The target is UPF0102 protein H0V00_01605 from the Terrabacteria group, possibly a single domain of it.

Target sequence: MTRTARQGLGAAGERLARRHLEEQGFTFLAANWRYAGGELDLVMRDGDVLIFVEVKTRRGERLGAAEESLTPVQAGRLLRAAQLFLAARPEFADTFWRIDLMAITLGPSGAVSRLTHIPNAVQSP

Starting antibody Fv, with VH and VL each numbered sequentially: VH: QVQLLQGGAGLLKPSETLSLTCAVYGGSLSDFSWSWIRQPPGKGLEWIGEIYPRGIANYNPSLESRISISVDTSKNQVFLRVRFVTAADTAVYFCSGDYSEPDDEDPKIIWGQGTMVTVSS VL: DIVMTQSPLSLPVTPGEPASISCRSSQSSLNLVASENLVWYLQKPGQAPHLLIYLLDFLDSGVPGRFSGSGSGTDFTLKISRVEVEDVGVYYCMQKVQNLPTFGQGTKLEIK

Backbone model:
């Protein structure tokens, strides 16, 4: 396992996710945000709504595809990271927000075979 | 070491059915996606189709009426059939698939060695 | 359907010199995701093709850093900063649109 190869695939997926969302009219705010142990892949806006986007990128089609990969632990991590972002940015204190999943699969040709956007992938209590 | 080994008859008469196999050695590969690509002598690459682990196939529309791709996961094999061949189907046929080693999240694309198929005039 | 047009079709180079290969897609109204879904392959003499670059400019694992990709819209470029003898072969661009991979005609890179 090489660090460069894994970083490359993740970076490629993140860029593609951002571009896809921009094409849908979302506005980019931040990428690879890190604070106090929290991590957010991508932070976007859709009008008045703040969107925290988890990006999962995989090569190869498998049972248990990337769309199915958020565990309760991962969901909790994302909720905490989102709350840390909001606490660090008081301009968003009263902003509606959600957490979405973007699942990206590369096929055997080396090209992306599927891109799936799942709104509200983590339910807010 | 993962290898893709191709088999099948290499010389056909017009109107026959081309049948090719691609077998993977070095692990259980029921989760792999598979592609077939061909290359006529001295010419460029043409994508034939692909099959996903759940058995859904996607074919080049120009060939779709004549081709089928199937998988036998118990033998780690993928098959290509091309019906009603002509001289235009003369080519080297390659299979390719995805593979990752355990604990490696960065899968590779692996290609077979190619099978030369000649359709006589 | 998409036609991918490569230029030049034959590219003789001296080792140590740079090389540049162009690829153009006939489809100009693609969405941004489809237009960035551009792949480069190398087929060395007597071998199967292998992946060099995916998603415009991301190097596949193990590909030397002298290779780079770029492009926007319908125009794409593969560059080799300093050609080595082992870089000889046929280079193909490929774009996947609506589940159809389409290859360019190939560019044969050879030593002068």
């Amino acid at each position: 396992m090489t660090r460069t190869a894994r970083q490359g695939l993740g970076a490629a997926g993140e860029r593609l996710a951002r571009r896809h969302l921009e094409e849908q009219g979302f506005t980019f705010l931040a990428a690879n945000w890190r604070y106090a142990g929290g991590e957010l892949d991508l932070v976007m806006r859709d009008g008045d709504v703040l969107i925290f986007v988890e990006v999962k990128t995989r090569r190869g089609e498998r049972l248990g595809a990337a769309e199915e990969s958020l565990t309760p632990v991962q969901a909790g991590r994302l909720l905490r990271a989102a709350q840390l972002f909001l606490a660090a940015r008081p301009e968003f204190a009263d902003t509606f927000w959600r957490i979405d999943l973007m699942a990206i699969t590369l096929g055997p040709s080396g090209a992306v075979s599927r891109l799936t956007h799942i709104p509200n992938a983590v339910q807010s209590p | 070491q993962v290898q893709l080994l191709q088999g099948g008859a290499g010389l056909l008469k017009p109107s026959e059915t081309l049948s090719l196999t691609c077998a993977v050695y070095g692990g259980s590969l029921s989760d792999f996606s598979w592609s077939w690509i061909r290359q006529p002598p001295g010419k460029g690459l043409e994508w034939i189709g692909e099959i996903y682990p759940r058995g859904i196939a996607n074919y080049n529309p120009s060939l779709e009426s004549r081709i089928s791709i199937s998988v036998d996961t118990s033998k780690n094999q993928v098959f290509l059939r091309v019906r009603f061949v002509t001289a235009a189907d003369t080519a080297v046929y390659f299979c390719s698939g995805d593979y990752s080693e355990p604990d490696d999240e960065d899968p590779k694309i692996i290609w077979g060695q190619g099978t030369m198929v000649t359709v006589s005039s | 359907d998409i036609v991918m047009t490569q230029s030049p079709l034959s590219l003789p180079v001296t080792p140590g010199e740079p090389a540049s290969i162009s690829c153009r897609s006939s489809q100009s109204s693609l969405n941004l995701v489809a237009s960035e879904n551009l792949v480069w392959y190398l087929q060395k003499p007597g071998q199967a093709p292998h992946l060099l670059i995916y998603l415009l400019d991301f190097l596949d694992s193990g590909v030397p850093g002298r290779f780079s990709g770029s492009g926007s819209g319908t125009d794409f470029t593969l560059k080799i900063s300093r050609v080595e003898v082992e870089d000889v072969g046929v280079y193909y661009c490929m774009q996947k649109v609506q589940n159809l991979p389409t290859f360019g005609q190939g560019t044969k890179l050879e030593i002068k």

All structures and outcomes here are computed, with each verdict resting on a predicted interface score rather than an experiment.

What happens when the starting design takes VH P107->L and VL L55->F? VH P107, in CDR-H3, rests against target R59. VL L55, in CDR-L2, packs against target A12, L16 and V112, and its backbone hydrogen-bonds to target R15.

Result: The variant is far inferior by the score, and the starting design stays. No reliable binding mode is predicted, so contacts cannot explain the drop. Replacing proline frees the backbone and phenylalanine adds bulk, and either might disturb the fit.

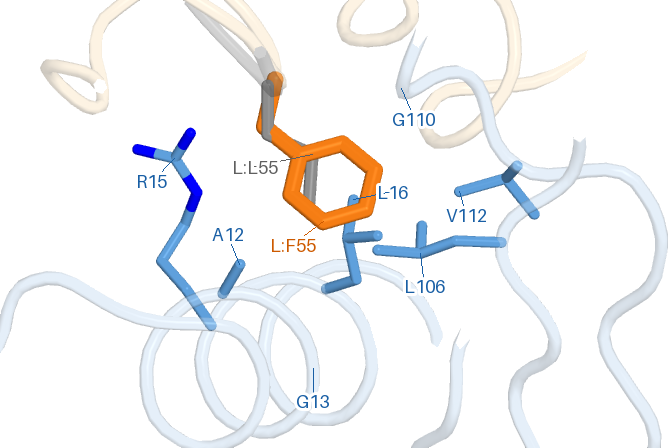
VL L55->F near target A12, R15, L16 and V112, with the old side chain gray, the new one orange and target residues blue. Dashes in these pictures mark polar contacts in a single prediction; a bond that most other predictions lack is treated as absent in the text.

How does the starting design respond to VH D106->W and VL Y54->A? VH D106, in CDR-H3, touches target A5. VL Y54, a framework residue, lies against target L9 and L106 and hydrogen-bonds to the L9 backbone.

Result: By the score this pair is far inferior, and it is dropped. The complex cannot be modelled with confidence. Alanine plausibly leaves a gap where the ring covered two leucines, though the bulky tryptophan could also contribute.

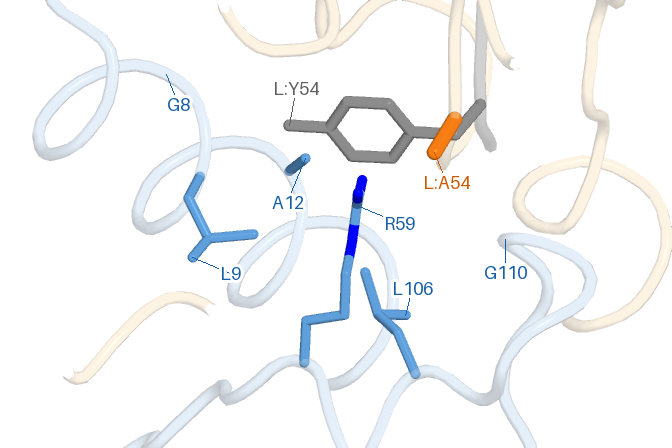
VL Y54->A beside target L9, A12, R59 and L106.

What about VH S33->D with VL L32->K? VH S33, in CDR-H1, grazes target E61 and P108. VL L32, in CDR-L1, packs against target R19 and E23, with a backbone hydrogen bond to E23.

Result: The variant is far inferior by the score and has no dependable predicted placement, so the starting design remains. Repulsion is a possible cause, since aspartate would sit near target E61 and lysine near target R19.

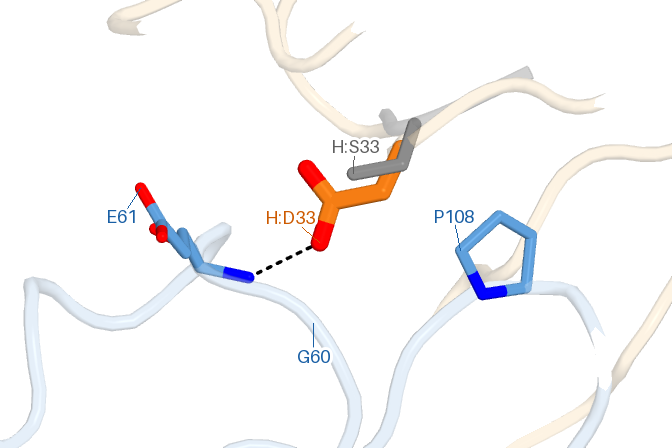
VH S33->D next to target G60, E61 and P108.

How do VL N31->S and VL Q98->N fare? VL N31, in CDR-L1, only brushes target E23, and VL Q98, in CDR-L3, has no lasting contact with the target.

Result: This variant is superior by the score and becomes the best design so far. VL S31 still just brushes target E23, VL N98 makes no steady contact, and VL L32 loses its packing on target R19. These contacts do not explain the gain.

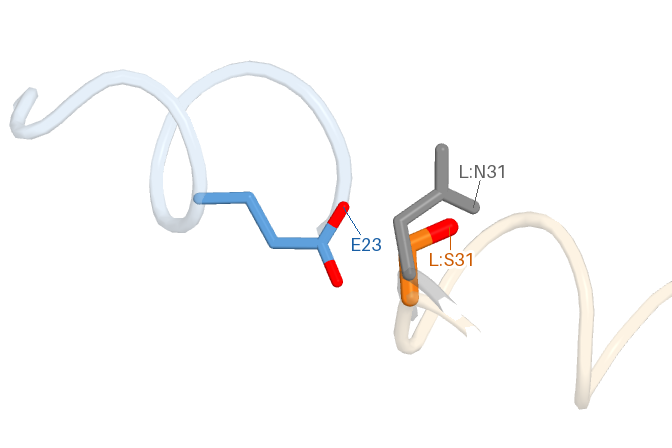
VL N31->S near target E23.

What follows from adding VH Y52->F and VH D98->L? VH Y52, in CDR-H2, packs against target E61. VH D98, in CDR-H3, lies against target R59, G60 and P108.

Result: The pair is superior by the score, and both substitutions carry forward. VH F52 touches target S113 as well as E61, while VH L98 packs against target R59, G107 and P108. Aspartate made no salt bridge here, and a nonpolar side chain may be easier to bury against glycine and proline. The missing tyrosine hydroxyl could matter too, so neither change gets sole credit.

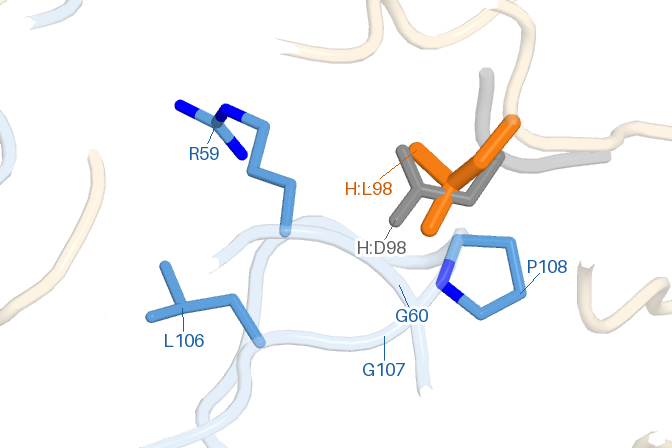
VH D98->L among target R59, G60, G107 and P108.

How do VH I109->L and VL N37->F compare with the best design so far? VH I109, in CDR-H3, rests on target P108. VL N37, in CDR-L1, packs against target A111 and V112 and hydrogen-bonds to the V112 backbone.

Result: Far inferior by the score, the variant is set aside. Its predicted position is too uncertain to show contacts. A phenyl ring cannot replace the amide's hydrogen bond and may crowd the target loop, although the leucine's share is unknown.

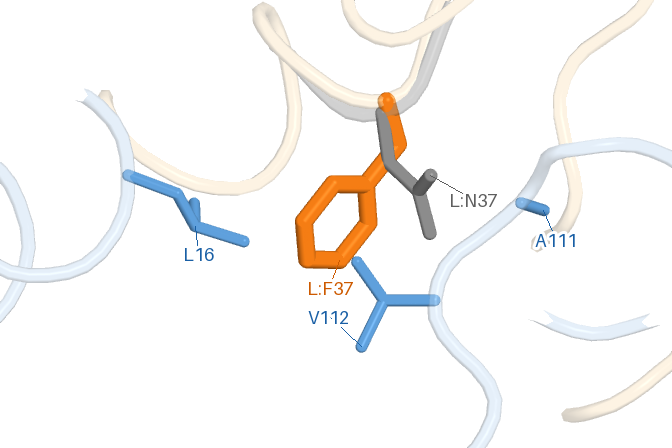
VL N37->F beside target L16, A111 and V112.

What is the effect of VH S35->A with VL Y54->D? VH S35, in CDR-H1, makes faint contact with target P108. VL Y54 covers target L9, A12 and L106 and hydrogen-bonds to the L9 backbone.

Result: The variant is far inferior by the score and is not kept. VH A35 packs against target P108. VL D54 forms a salt bridge with target R59 and touches G110, but gives up the tyrosine's contacts. The ion pair seems a poor exchange for covering that nonpolar patch.

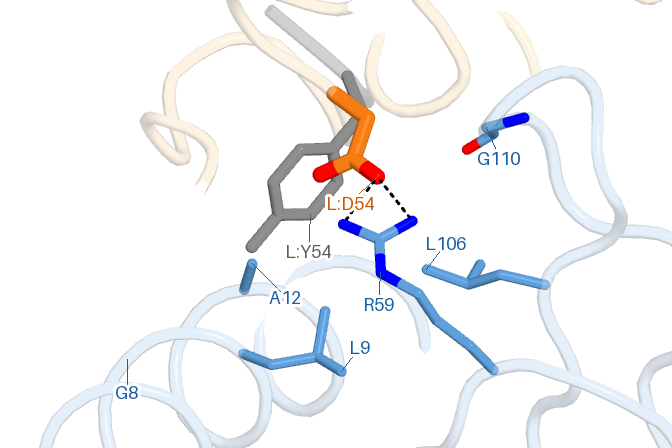
VL Y54->D amid target L9, A12, R59, L106 and G110.

Where do VH F52->K and VL F58->Y leave the design? VH F52 touches target E61 and S113. VL F58, in CDR-L2, lies along the target helix at A11, A12 and R15.

Result: They leave it far inferior by the score, and both are discarded. VH K52 gains a salt bridge with target E61 but loses S113. VL Y58 keeps the helix contacts and adds target G8, while VL Y54 loses target A12. An aromatic ring may serve VH 52 better than a flexible charge, or the new hydroxyl may upset packing along the helix.

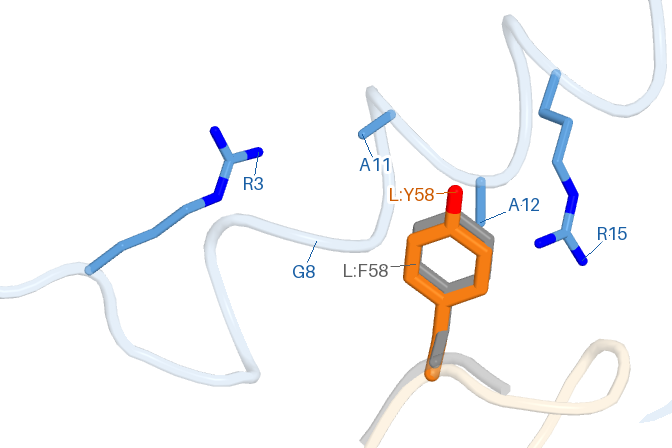
VL F58->Y against target G8, A11, A12 and R15.

What comes of VH L29->V with VL P101->N? Neither VH L29, in CDR-H1, nor VL P101, in CDR-L3, contacts the target consistently.

Result: Superior by the score, this becomes the best design so far. VH V29 still has no steady contact, and VL N101 just reaches target S109. Elsewhere, VH F52 gains packing on target P108, and VH L98 and S100 on target G60. The benefit may be indirect, through a small resettling of the binder's loops.

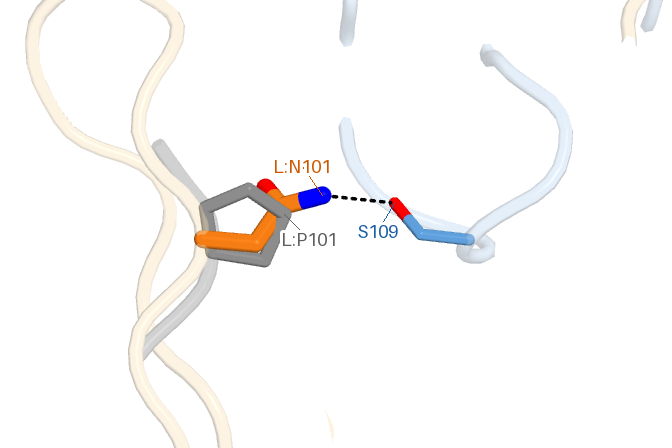
VL P101->N near target S109.

How does VL L55->F fare alongside VL K96->R? VL L55 sits against target A12, L16 and V112, its backbone bonded to target R15. VL K96, in CDR-L3, packs along target A111, V112 and S113.

Result: The variant is inferior by the score, so neither substitution stays. VL F55 retains the leucine's contacts, and VL R96 trades packing on target V112 for a hydrogen bond to its backbone. Farther away, VH S100 loses target G60, and VH E105 loses target R58 and its backbone bond with R59. The larger side chains may shift the Fv enough to loosen CDR-H3.

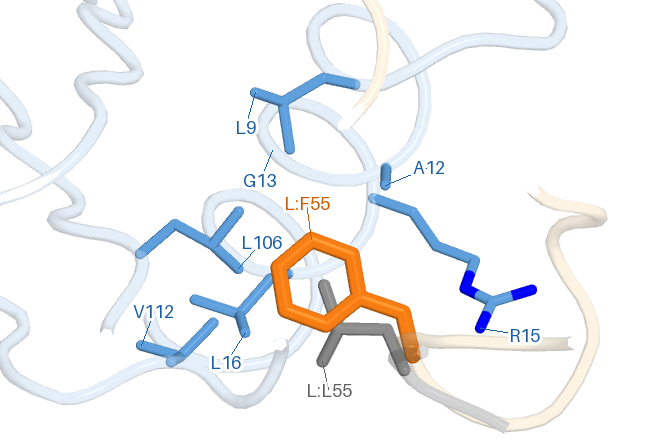
VL L55->F among target A12, R15, L16, L106 and V112.

What do VH P107->S and VL D60->E do? VH P107 packs against target R59, and VL D60, in CDR-L2, forms a salt bridge with the same arginine.

Result: The variant is about level by the score, and the best design so far is unchanged. VH S107 only skims target R59, while VL E60 preserves the salt bridge. Unless the two effects cancel, proline is not essential and either acid can reach the arginine.

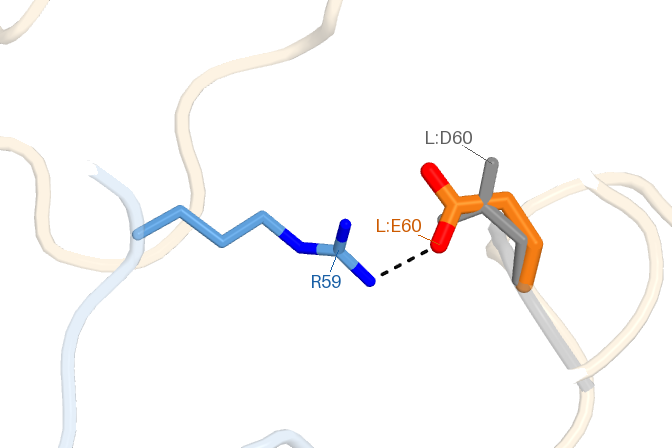
VL D60->E next to target R59.

What happens with VH L98->M and VL L32->K? VH L98 packs against target R59, G60, G107 and P108. VL L32 hydrogen-bonds to target E23 through its backbone.

Result: By the score the variant is inferior, and it goes no further. VH M98 gains target L106 but loses G60. VL K32 keeps the backbone bond and packs against target R19, bringing two positive charges together. That repulsion would fit both variants containing this lysine, though each also carries another substitution.

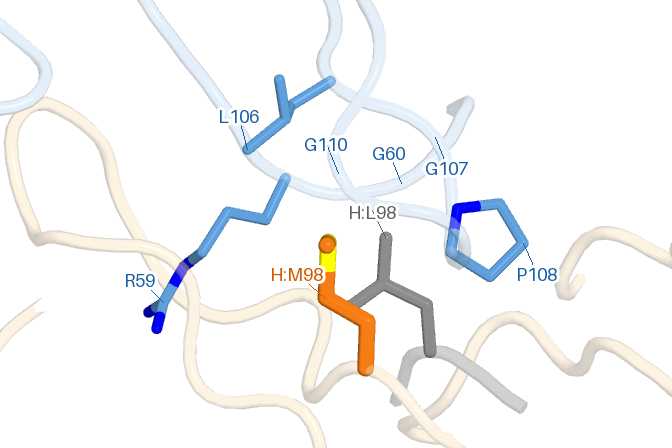
VH L98->M among target R59, G60, L106, G107 and P108.

How does VH P107->L work out with VL N37->S? VH P107 leans on target R59. VL N37 touches target A111 and V112 and hydrogen-bonds to the V112 backbone.

Result: The combination is far inferior by the score and is left behind. VH L107 only grazes target R59, L106 and G110. VL S37 keeps its packing and hydrogen bond with target V112 but loses A111, and VH L98 and S100 lose target G60. Serine may be too short to fill the site, or leucine may reshape CDR-H3.

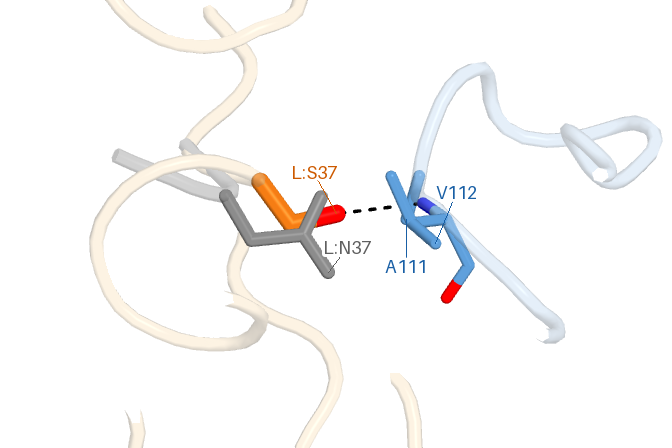
VL N37->S beside target A111 and V112.

What is the outcome of VH R54->Y with VH P107->E? VH R54, in CDR-H2, forms salt bridges with target E61 and E68, though it also lies near the positive target R114. VH P107 contacts target R59.

Result: This variant is inferior by the score and is not adopted. VH Y54 packs against target L63 and hydrogen-bonds to the backbone of R62 and G64. VH E107 touches target R59 without a salt bridge, and VH E105 loses its hold on target R58 and R59. The lost ion pairs, a loosened CDR-H3, or both probably outweigh the new bonds.

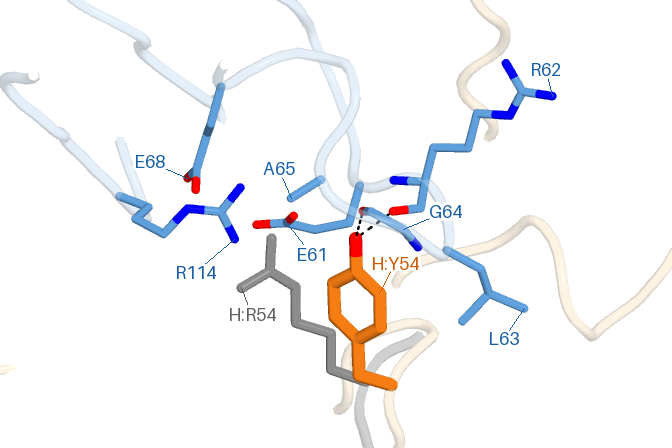
VH R54->Y near target E61, R62, L63, G64, E68 and R114.

How do VH P107->Q and VL N37->F perform together? VH P107 packs against target R59, while VL N37 holds target A111 and V112, with a hydrogen bond to the V112 backbone.

Result: They are far inferior by the score, and the best design so far stands. VH Q107 makes a backbone hydrogen bond to target R59. VL F37 still touches target V112 but loses the hydrogen bond and A111. Every variant replacing VL N37 drops steeply, which suggests that its size and polarity both matter, although none changes it alone.

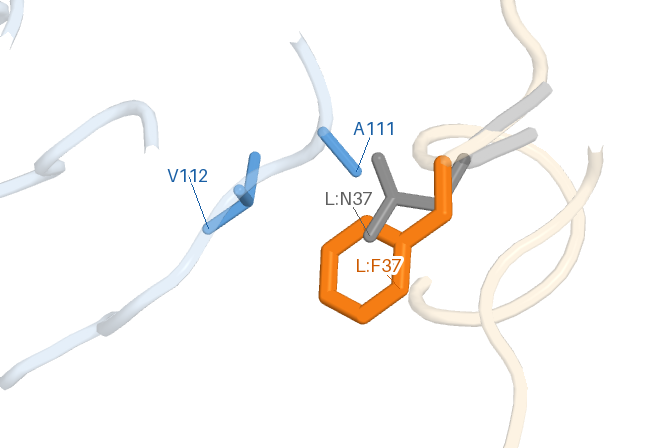
VL N37->F next to target A111 and V112.

What do VH S35->Y and VL Y54->Q bring? VH S35 now packs against target P108, and VL Y54 against target L9, A12, R59 and L106.

Result: The variant is inferior by the score and is not retained. VH Y35 touches target P108 and S109. VL Q54 hydrogen-bonds to target R59 and the G110 backbone but leaves the nonpolar patch, and VH E105 loses target R58 and R59. As with alanine and aspartate at VL 54, the missing ring is a likely cost, though the added bulk at VH 35 may contribute.

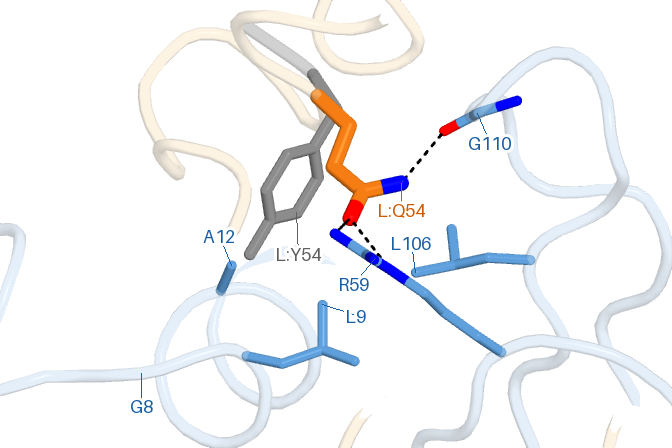
VL Y54->Q amid target L9, A12, R59, L106 and G110.

The best design overall carries VH L29->V, Y52->F and D98->L with VL N31->S, Q98->N and P101->N. It is far superior to the starting design by the score, and its interface is predicted with confidence.

Final sequence: VH: QVQLLQGGAGLLKPSETLSLTCAVYGGSVSDFSWSWIRQPPGKGLEWIGEIFPRGIANYNPSLESRISISVDTSKNQVFLRVRFVTAADTAVYFCSGLYSEPDDEDPKIIWGQGTMVTVSS VL: DIVMTQSPLSLPVTPGEPASISCRSSQSSLSLVASENLVWYLQKPGQAPHLLIYLLDFLDSGVPGRFSGSGSGTDFTLKISRVEVEDVGVYYCMQKVNNLNTFGQGTKLEIK

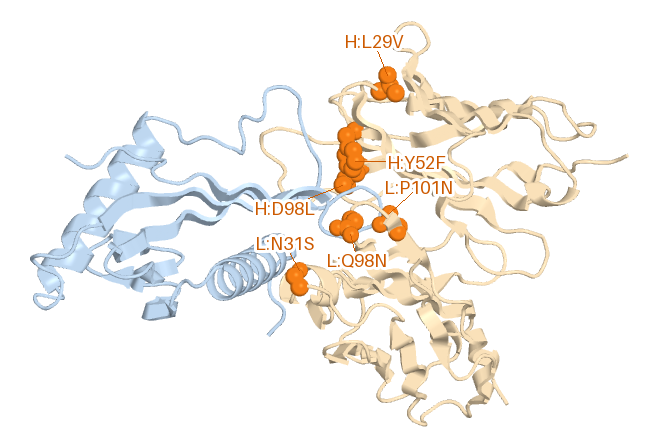
The whole final complex, with the target pale blue, the binder pale orange and side chains that differ from the start as orange spheres.

Because the substitutions come in pairs, preferences at single positions remain inferences. Against the target's helical face at L9, A11, A12 and L16, the predictions favor nonpolar cover from aromatic VL Y54 and F58 and aliphatic VL L55. Along the target loop from G107 to V112, they favor leucine at VH 98, phenylalanine at VH 52 and a compact amide at VL 37 that bonds to the backbone, with VL K96 lying alongside.

Complementary charges surround this packing in the model. VL D57 meets target R15, VL E36 meets target R19, VH D106 and an acid at VL 60 meet target R59, and VH R54 meets target E61 and E68. VH S100 and E105 hold the target stretch from R58 to R62, and several inferior variants loosen that grip.

The predictions weigh against trading the ring at VL 54 or VH 52 for a polar contact, replacing VL N37, enlarging VL L55 or putting lysine near target R19. At VH 107 they favor proline or serine over longer side chains. Modest changes at the edge of the interface can help, while a new salt bridge or hydrogen bond does not appear to repay lost packing.